The binder covers a largely hydrophobic surface of the chemotaxis protein CheW from Clostridiaceae, where several strands and a helix are bordered by loops bearing charged side chains. The binder itself is a 64-residue miniprotein of three helices. All structures and binding outcomes here are computational predictions, and none comes from an assay.

Target sequence: MQIVVFQLGEEKYAIETSKVQGIEKMANITKVPRAHQSIKGLINLRGSIISVIDPYEILGISAKERLSENIIIIDIESEILGIIVDKVAEVVEIENHHIKNVSISKGSEDLYIKGTINMGDHLVTLINIEALLNIEV

Starting design: MLRAQLRELRLMLKYAKDQFIAEARAAGLLSPAVEEAIVQRFLSLLGTDEGLDAIFDAYRRSQQ

The predicted pose of the binder on its target:
């Protein structure tokens, strides 16, 4: 399978390219008053207004300083939205047997992790992006 | 709730943008440059409490 690897803080994450429509540079974000805390705001992507979410909020990640250099555009069941990431690191082909499946123990956070991939010098967490969007706050 | 709000935002955005486009068309002003200005004005309104409330109220009325 092919994956997009991106950075959030000191960690590397990935989503399958089958869910990815594109990778954009950071754009001006219009904050929407009283929106869900995970909704960073709206962007104008070539005339289309797209909601952009903050995976730090959903994943419970904290970082002292955020790069926020890229927005990954995803398509999930005809919903197009953006995901703000620190940086897209690479797009790479991996074999399914290289994915170490996560044993589901407890908690809703474990439902959004498909597994981990050992890249040699670092680990990459493979995200179930559909499950991530269904997390209750 | 996140996904539900994303869907509601998408539907509201589509409705409000279509209304702005229809007004420009009726005034004989529609062009690519005007469409871009409409999108920018729409985003500006959504960034304020008053603008958001106005657009949301118009959207809710359209759902009767």
């Amino acid at each position: 399978m092919q994956i997009v690897v991106f950075q959030l803080g000191e960690e590397k994450y990935a989503i399958e390219t089958s869910k990815v429509q594109g990778i954009e540079k950071m754009a001006n974000i219009t904050k929407v008053p009283r929106a869900h805390q995970s909704i960073k705001g709206l962007i104008n992507l070539r005339g289309s207004i797209i909601s952009v979410i903050d995976p730090y909020e959903i994943l419970g990640i904290s970082a002292k300083e955020r790069l926020s250099e890229n927005i990954i555009i995803i398509d999930i069941e005809s919903e197009i939205l953006g995901i703000i990431v620190d940086k897209v690191a690479e797009v790479v082909e991996i074999e399914n047997h290289h994915i170490k499946n996560v044993s589901i123990s407890k908690g809703s956070e474990d439902l959004y992790i498909k597994g981990t991939i050992n890249m040699g010098d670092h680990l990459v967490t493979l995200i179930n992006i559909e499950a991530l969007l269904n997390i209750e706050v | 709730m996140l996904r539900a709000q994303l869907r509601e935002l998408r539907l509201m955005l589509k409705y409000a943008k279509d209304q702005f486009i229809a007004e420009a068309r009726a005034a004989g002003l529609l062009s690519p440059a005007v469409e871009e200005a409409i999108v920018q004005r729409f985003l500006s309104l959504l960034g304020t409490d008053e603008g958001l409330d106005a657009i949301f109220d118009a959207y809710r009325r359209s759902q009767q």

In the starting design, helix 1 sets Leu2, Leu6 and Leu13 against the hydrophobic surface and pairs its arginines with target Glu77 and Glu79. Helix 2 crosses target Leu42, Asn44 and Ile49, while helix 3 meets target Pro33 and Arg34. Residues belong to the binder unless marked as the target's or CheW's.

The first variant changes Glu36 to Gln in helix 2, and predicted binding stays about the same. The glutamate's hydrogen bond to target Asn44 gives way to faint contact with target Asn44 and Gly47, suggesting that this bond contributes little.

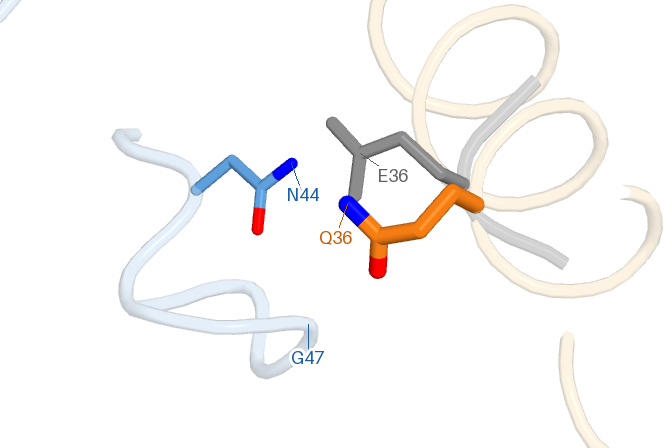
Glu36 to Gln, with the old side chain in gray, the new one in orange, and target Asn44 and Gly47 in blue. The close-ups each come from a single predicted structure, whose polar contacts are dashed; the text goes by what most predictions agree on, which may be fewer bonds.

Changing Glu36 to Tyr also leaves predicted binding level with the start. The tyrosine lies against target Asn44 and Arg46, and both its backbone and Gln40 hydrogen-bond to that asparagine. Leu43, Leu46 and Asp49 each lose a contact, which may cancel the gain.

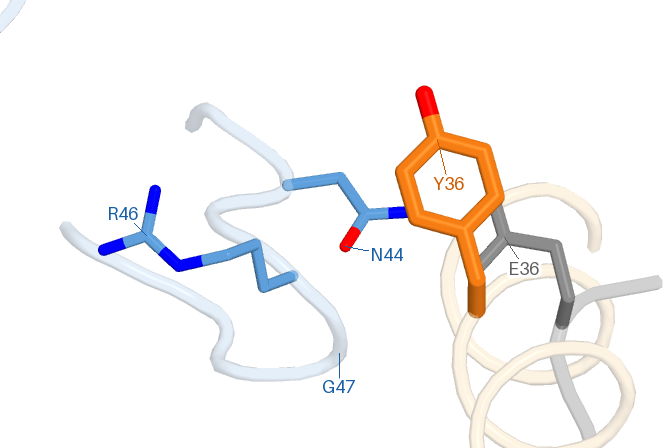
Glu36 to Tyr beside target Asn44, Arg46 and Gly47.

With Phe42 to Ser in helix 2, the design is predicted to bind about as tightly as before. Both side chains only graze target Ile49, and Met1, Leu13 and Lys17 lose contacts without evident cost. The starting design remains the best so far.

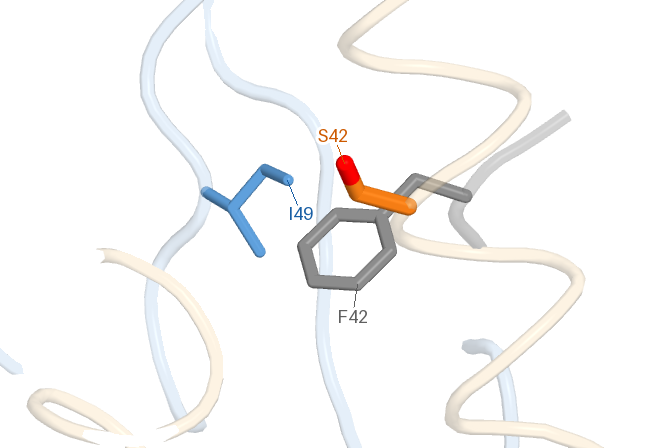
Phe42 to Ser near target Ile49.

The variant with Phe42 to Val is predicted to bind far more tightly and becomes the best design so far. Valine rests against target Ile49, and Leu6 gains contact with target Leu81. A compact hydrophobic group seems to fit where the aromatic ring and the small polar serine both fail to engage.

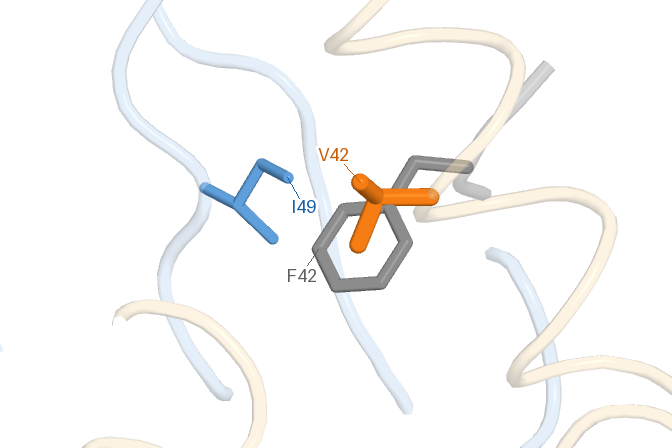
Phe42 to Val near target Ile49.

On this background, Met1 to Ser makes no appreciable difference to predicted binding. The N-terminal methionine touches target Glu136 and hydrogen-bonds to it through the backbone, whereas serine only brushes it. These terminal contacts appear dispensable.

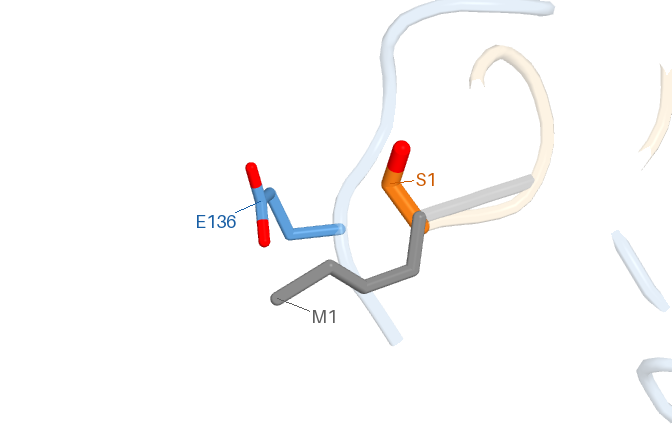
Met1 to Ser beside target Glu136.

Changing Leu13 to Gly in helix 1 gives a design predicted to bind far more tightly, and the substitution is carried forward with Val42. Leucine lies against target Leu42 and Ile49, while glycine scarcely reaches the latter. Leu43 gains contact with target Asn44, but Leu2 and Leu6 lose target Ile58 and Leu81, respectively. The contacts do not explain the improvement, and glycine usually destabilizes a helix. One possibility is that removing bulk lets the helices settle better over the target's strands.

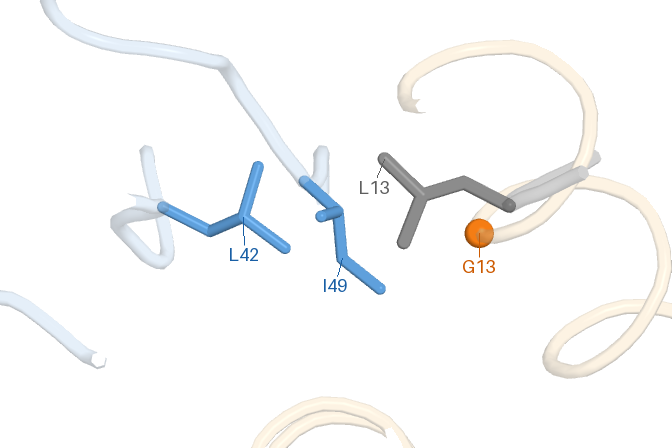
Leu13 to Gly opposite target Leu42 and Ile49.

In helix 3, Asp49 to Pro leaves predicted affinity essentially unchanged. Proline keeps the contact with target Pro33 but cannot form the aspartate's salt bridge with target Arg34, so that bridge does not seem necessary.

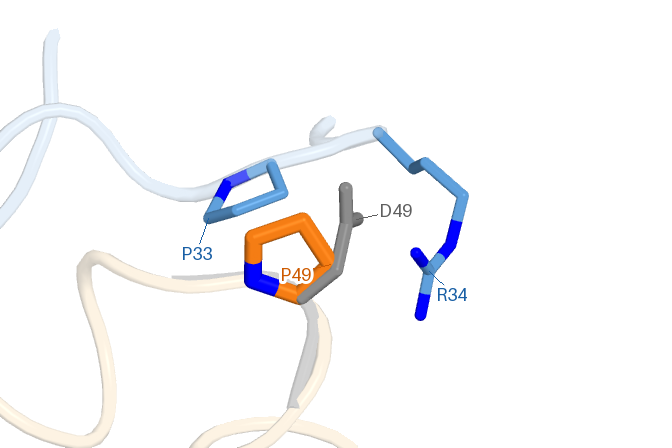
Asp49 to Pro beside target Pro33 and Arg34.

The variant with Gln5 to Met in helix 1 is predicted to bind much like the best design so far. Methionine gives up a hydrogen bond to the backbone of target His36 and lies against target His36, Ile39 and Val137. Leu2 meanwhile exchanges target His36 and Ser38 for target Leu133 and a backbone hydrogen bond with target Ile135, apparently an even trade.

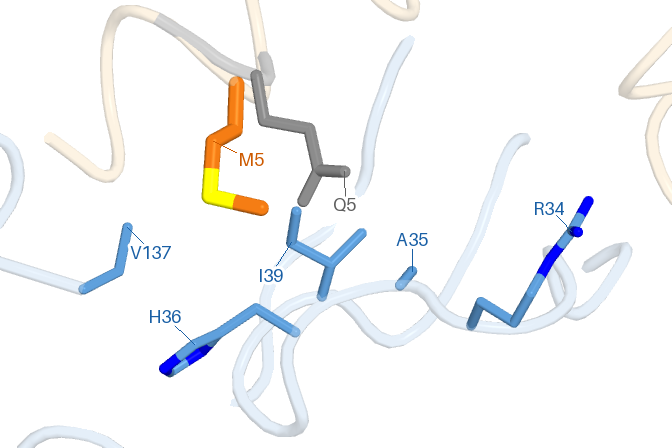
Gln5 to Met among target Ala35, His36, Ile39 and Val137.

With Leu6 to Val, also in helix 1, the design is predicted to bind more tightly, and Val6 joins Gly13 and Val42 in the best design so far. Valine keeps target Ile39, loses target Ile53, and picks up target Ser51 and Glu79. Elsewhere, Met1 meets target Asn134, Leu9 meets target Leu42, and Leu43 meets target Ile43. A side chain that branches close to the backbone may seat the helix better here, helping other residues reach the surface.

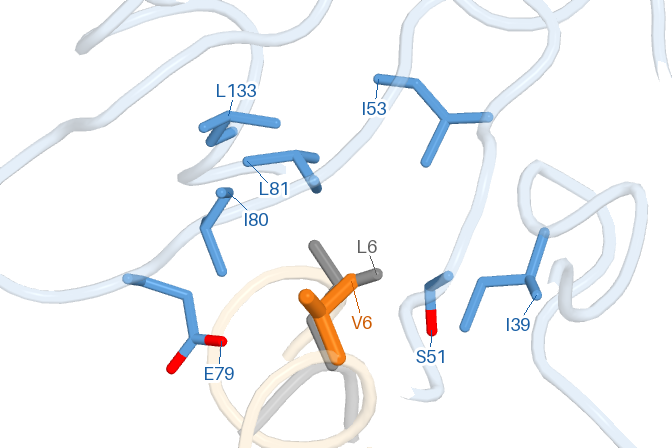
Leu6 to Val among target Ile39, Ser51, Ile53 and Glu79.

Predicted binding holds steady with Asp49 to Glu. The longer acid preserves both the contact with target Pro33 and the salt bridge with target Arg34. A new hydrogen bond from Arg3 to target Asn134 brings no evident benefit.

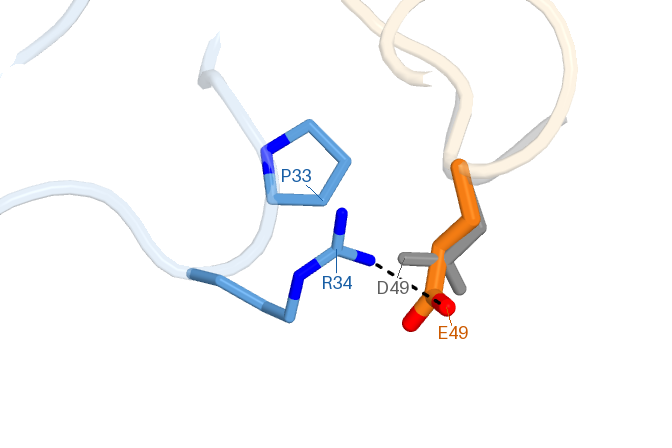
Asp49 to Glu beside target Pro33 and Arg34.

A turn further along helix 3, Asp53 to Glu is likewise predicted to be neutral. Aspartate forms a salt bridge with target Arg34, while glutamate finds no lasting partner. Asp49 still pairs with that arginine, which may cushion the loss.

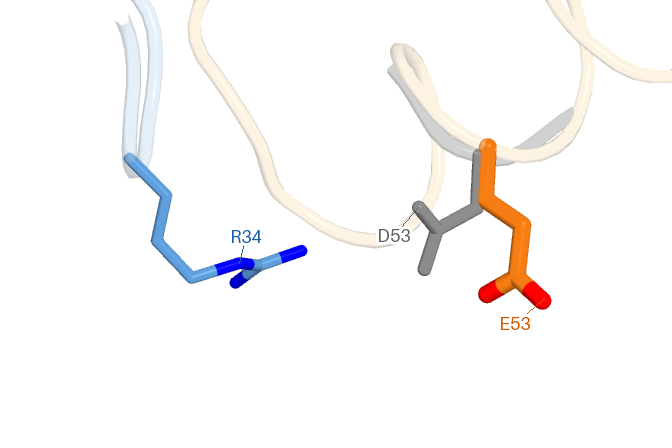
Asp53 to Glu near target Arg34.

The variant with Lys17 to Ile in helix 1 is predicted to bind about equally well. A hydrogen bond to the backbone of target Gly47 is replaced by hydrophobic contact with target Ile49. Leu46 also reaches that target isoleucine as Val39 leaves it, so the packing seems merely redistributed.

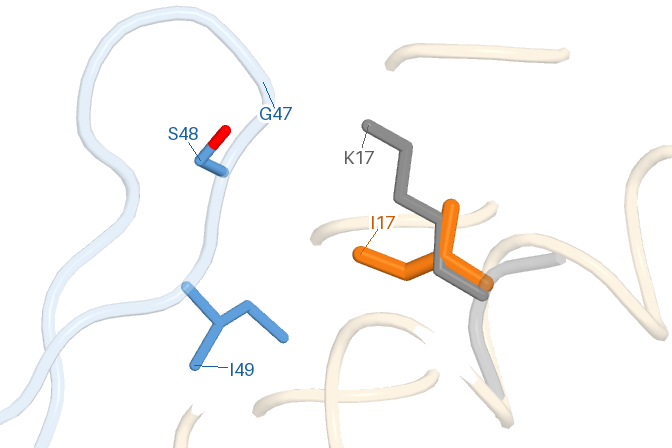
Lys17 to Ile beside target Gly47, Ser48 and Ile49.

Changing the binder's Gly47 to Ser in helix 2 has little effect on predicted binding. Both residues only skim target Thr30, Lys31 and Pro33, and the hydroxyl gains no hydrogen bond to CheW. Leu43 loses contact with target Ile43 and Asn44.

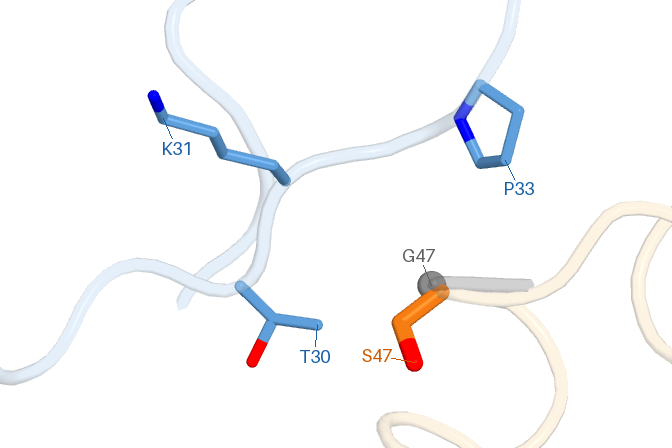
Gly47 to Ser near target Thr30, Lys31 and Pro33.

With Gln5 to Arg, predicted affinity again stays where it was. Arginine loses the hydrogen bond to target His36 and makes only glancing contact with target Ile39 and Val137, while Val6 also parts from target Ile39. As with methionine, the glutamine's interactions appear expendable.

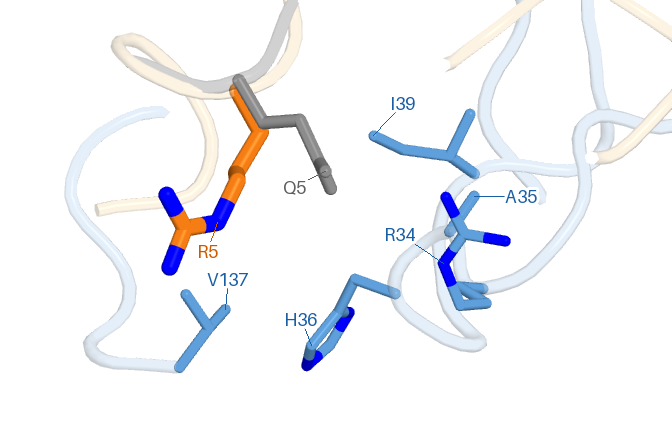
Gln5 to Arg among target Ala35, His36, Ile39 and Val137.

The Val6 to Ile variant is predicted to bind about as tightly as the best design so far. Isoleucine retains target Ile39, Ser51 and Glu79 and adds target Leu81. Like valine and unlike leucine, it branches at the beta carbon, which suggests that shape matters more than size here.

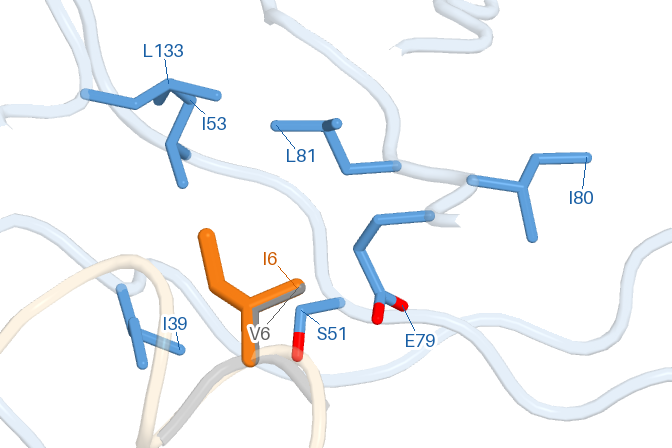
Val6 to Ile among target Ile39, Ser51, Glu79 and Leu81.

In helix 1, Arg7 to His produces no clear shift in predicted binding. The salt bridge with target Glu79 becomes a hydrogen bond, and the side chains stay in contact. Arg10 loses its packing against that glutamate but bonds to the backbone of target Ser78, and Arg3 settles against target Glu77, perhaps compensating.

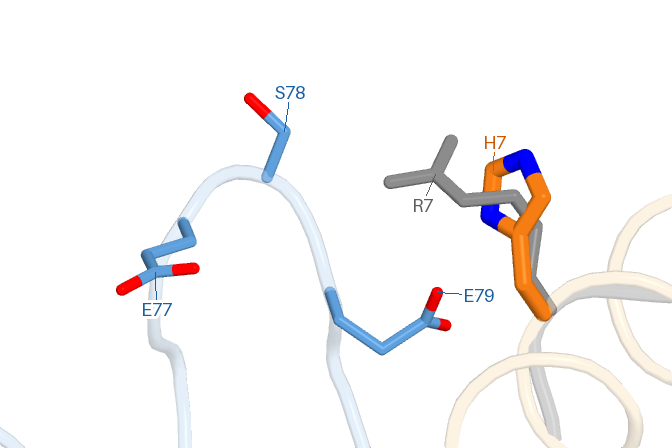
Arg7 to His beside target Glu77, Ser78 and Glu79.

Changing the binder's Gly47 to Gln leaves predicted binding much the same. The longer side chain reaches target Thr30, but Leu43 loses target Ile43 and Asn44, as it does with serine. Neither change appears to matter much, and glycine stays.

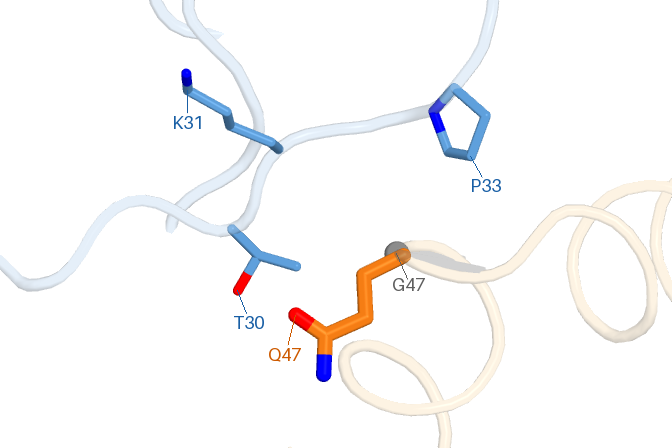
Gly47 to Gln near target Thr30, Lys31 and Pro33.

The best design overall carries Leu6 to Val, Leu13 to Gly and Phe42 to Val. It is predicted to bind far more tightly than the start, and its interface is modelled with confidence.

Final design: MLRAQVRELRLMGKYAKDQFIAEARAAGLLSPAVEEAIVQRVLSLLGTDEGLDAIFDAYRRSQQ

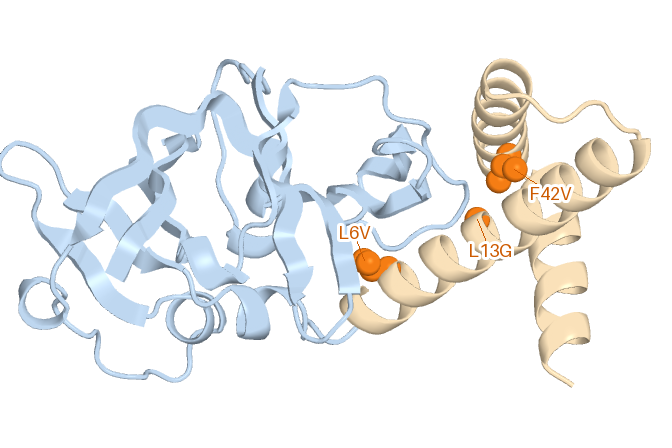
The final complex, with the target in pale blue, the binder in pale orange, and the side chains that differ from the start as orange spheres.

Against this face of CheW, the predictions favor a hydrophobic center made of compact side chains. Position 42 does best with valine against target Ile49, and position 6 with a beta-branched valine or isoleucine among target Ile39, Ser51 and Glu79. At position 13, glycine is strongly preferred to leucine, the only other residue compared. Leu2, Leu9, Val39, Leu43, Leu46 and Leu52 supply much of the remaining hydrophobic contact, although none is varied here.

Around that center, the modelled interface places Arg3, Arg7 and Arg10 against target Glu77 and Glu79, and Asp49 and Asp53 against target Arg34. The edges look tolerant, since the single substitutions at positions 1, 5, 7, 17, 36, 47, 49 and 53 leave predicted binding about level, even when a hydrogen bond or salt bridge disappears. The predictions argue against leucine at 6 or 13, against phenylalanine or serine at 42, and against assuming that a larger side chain or an extra contact makes a better fit.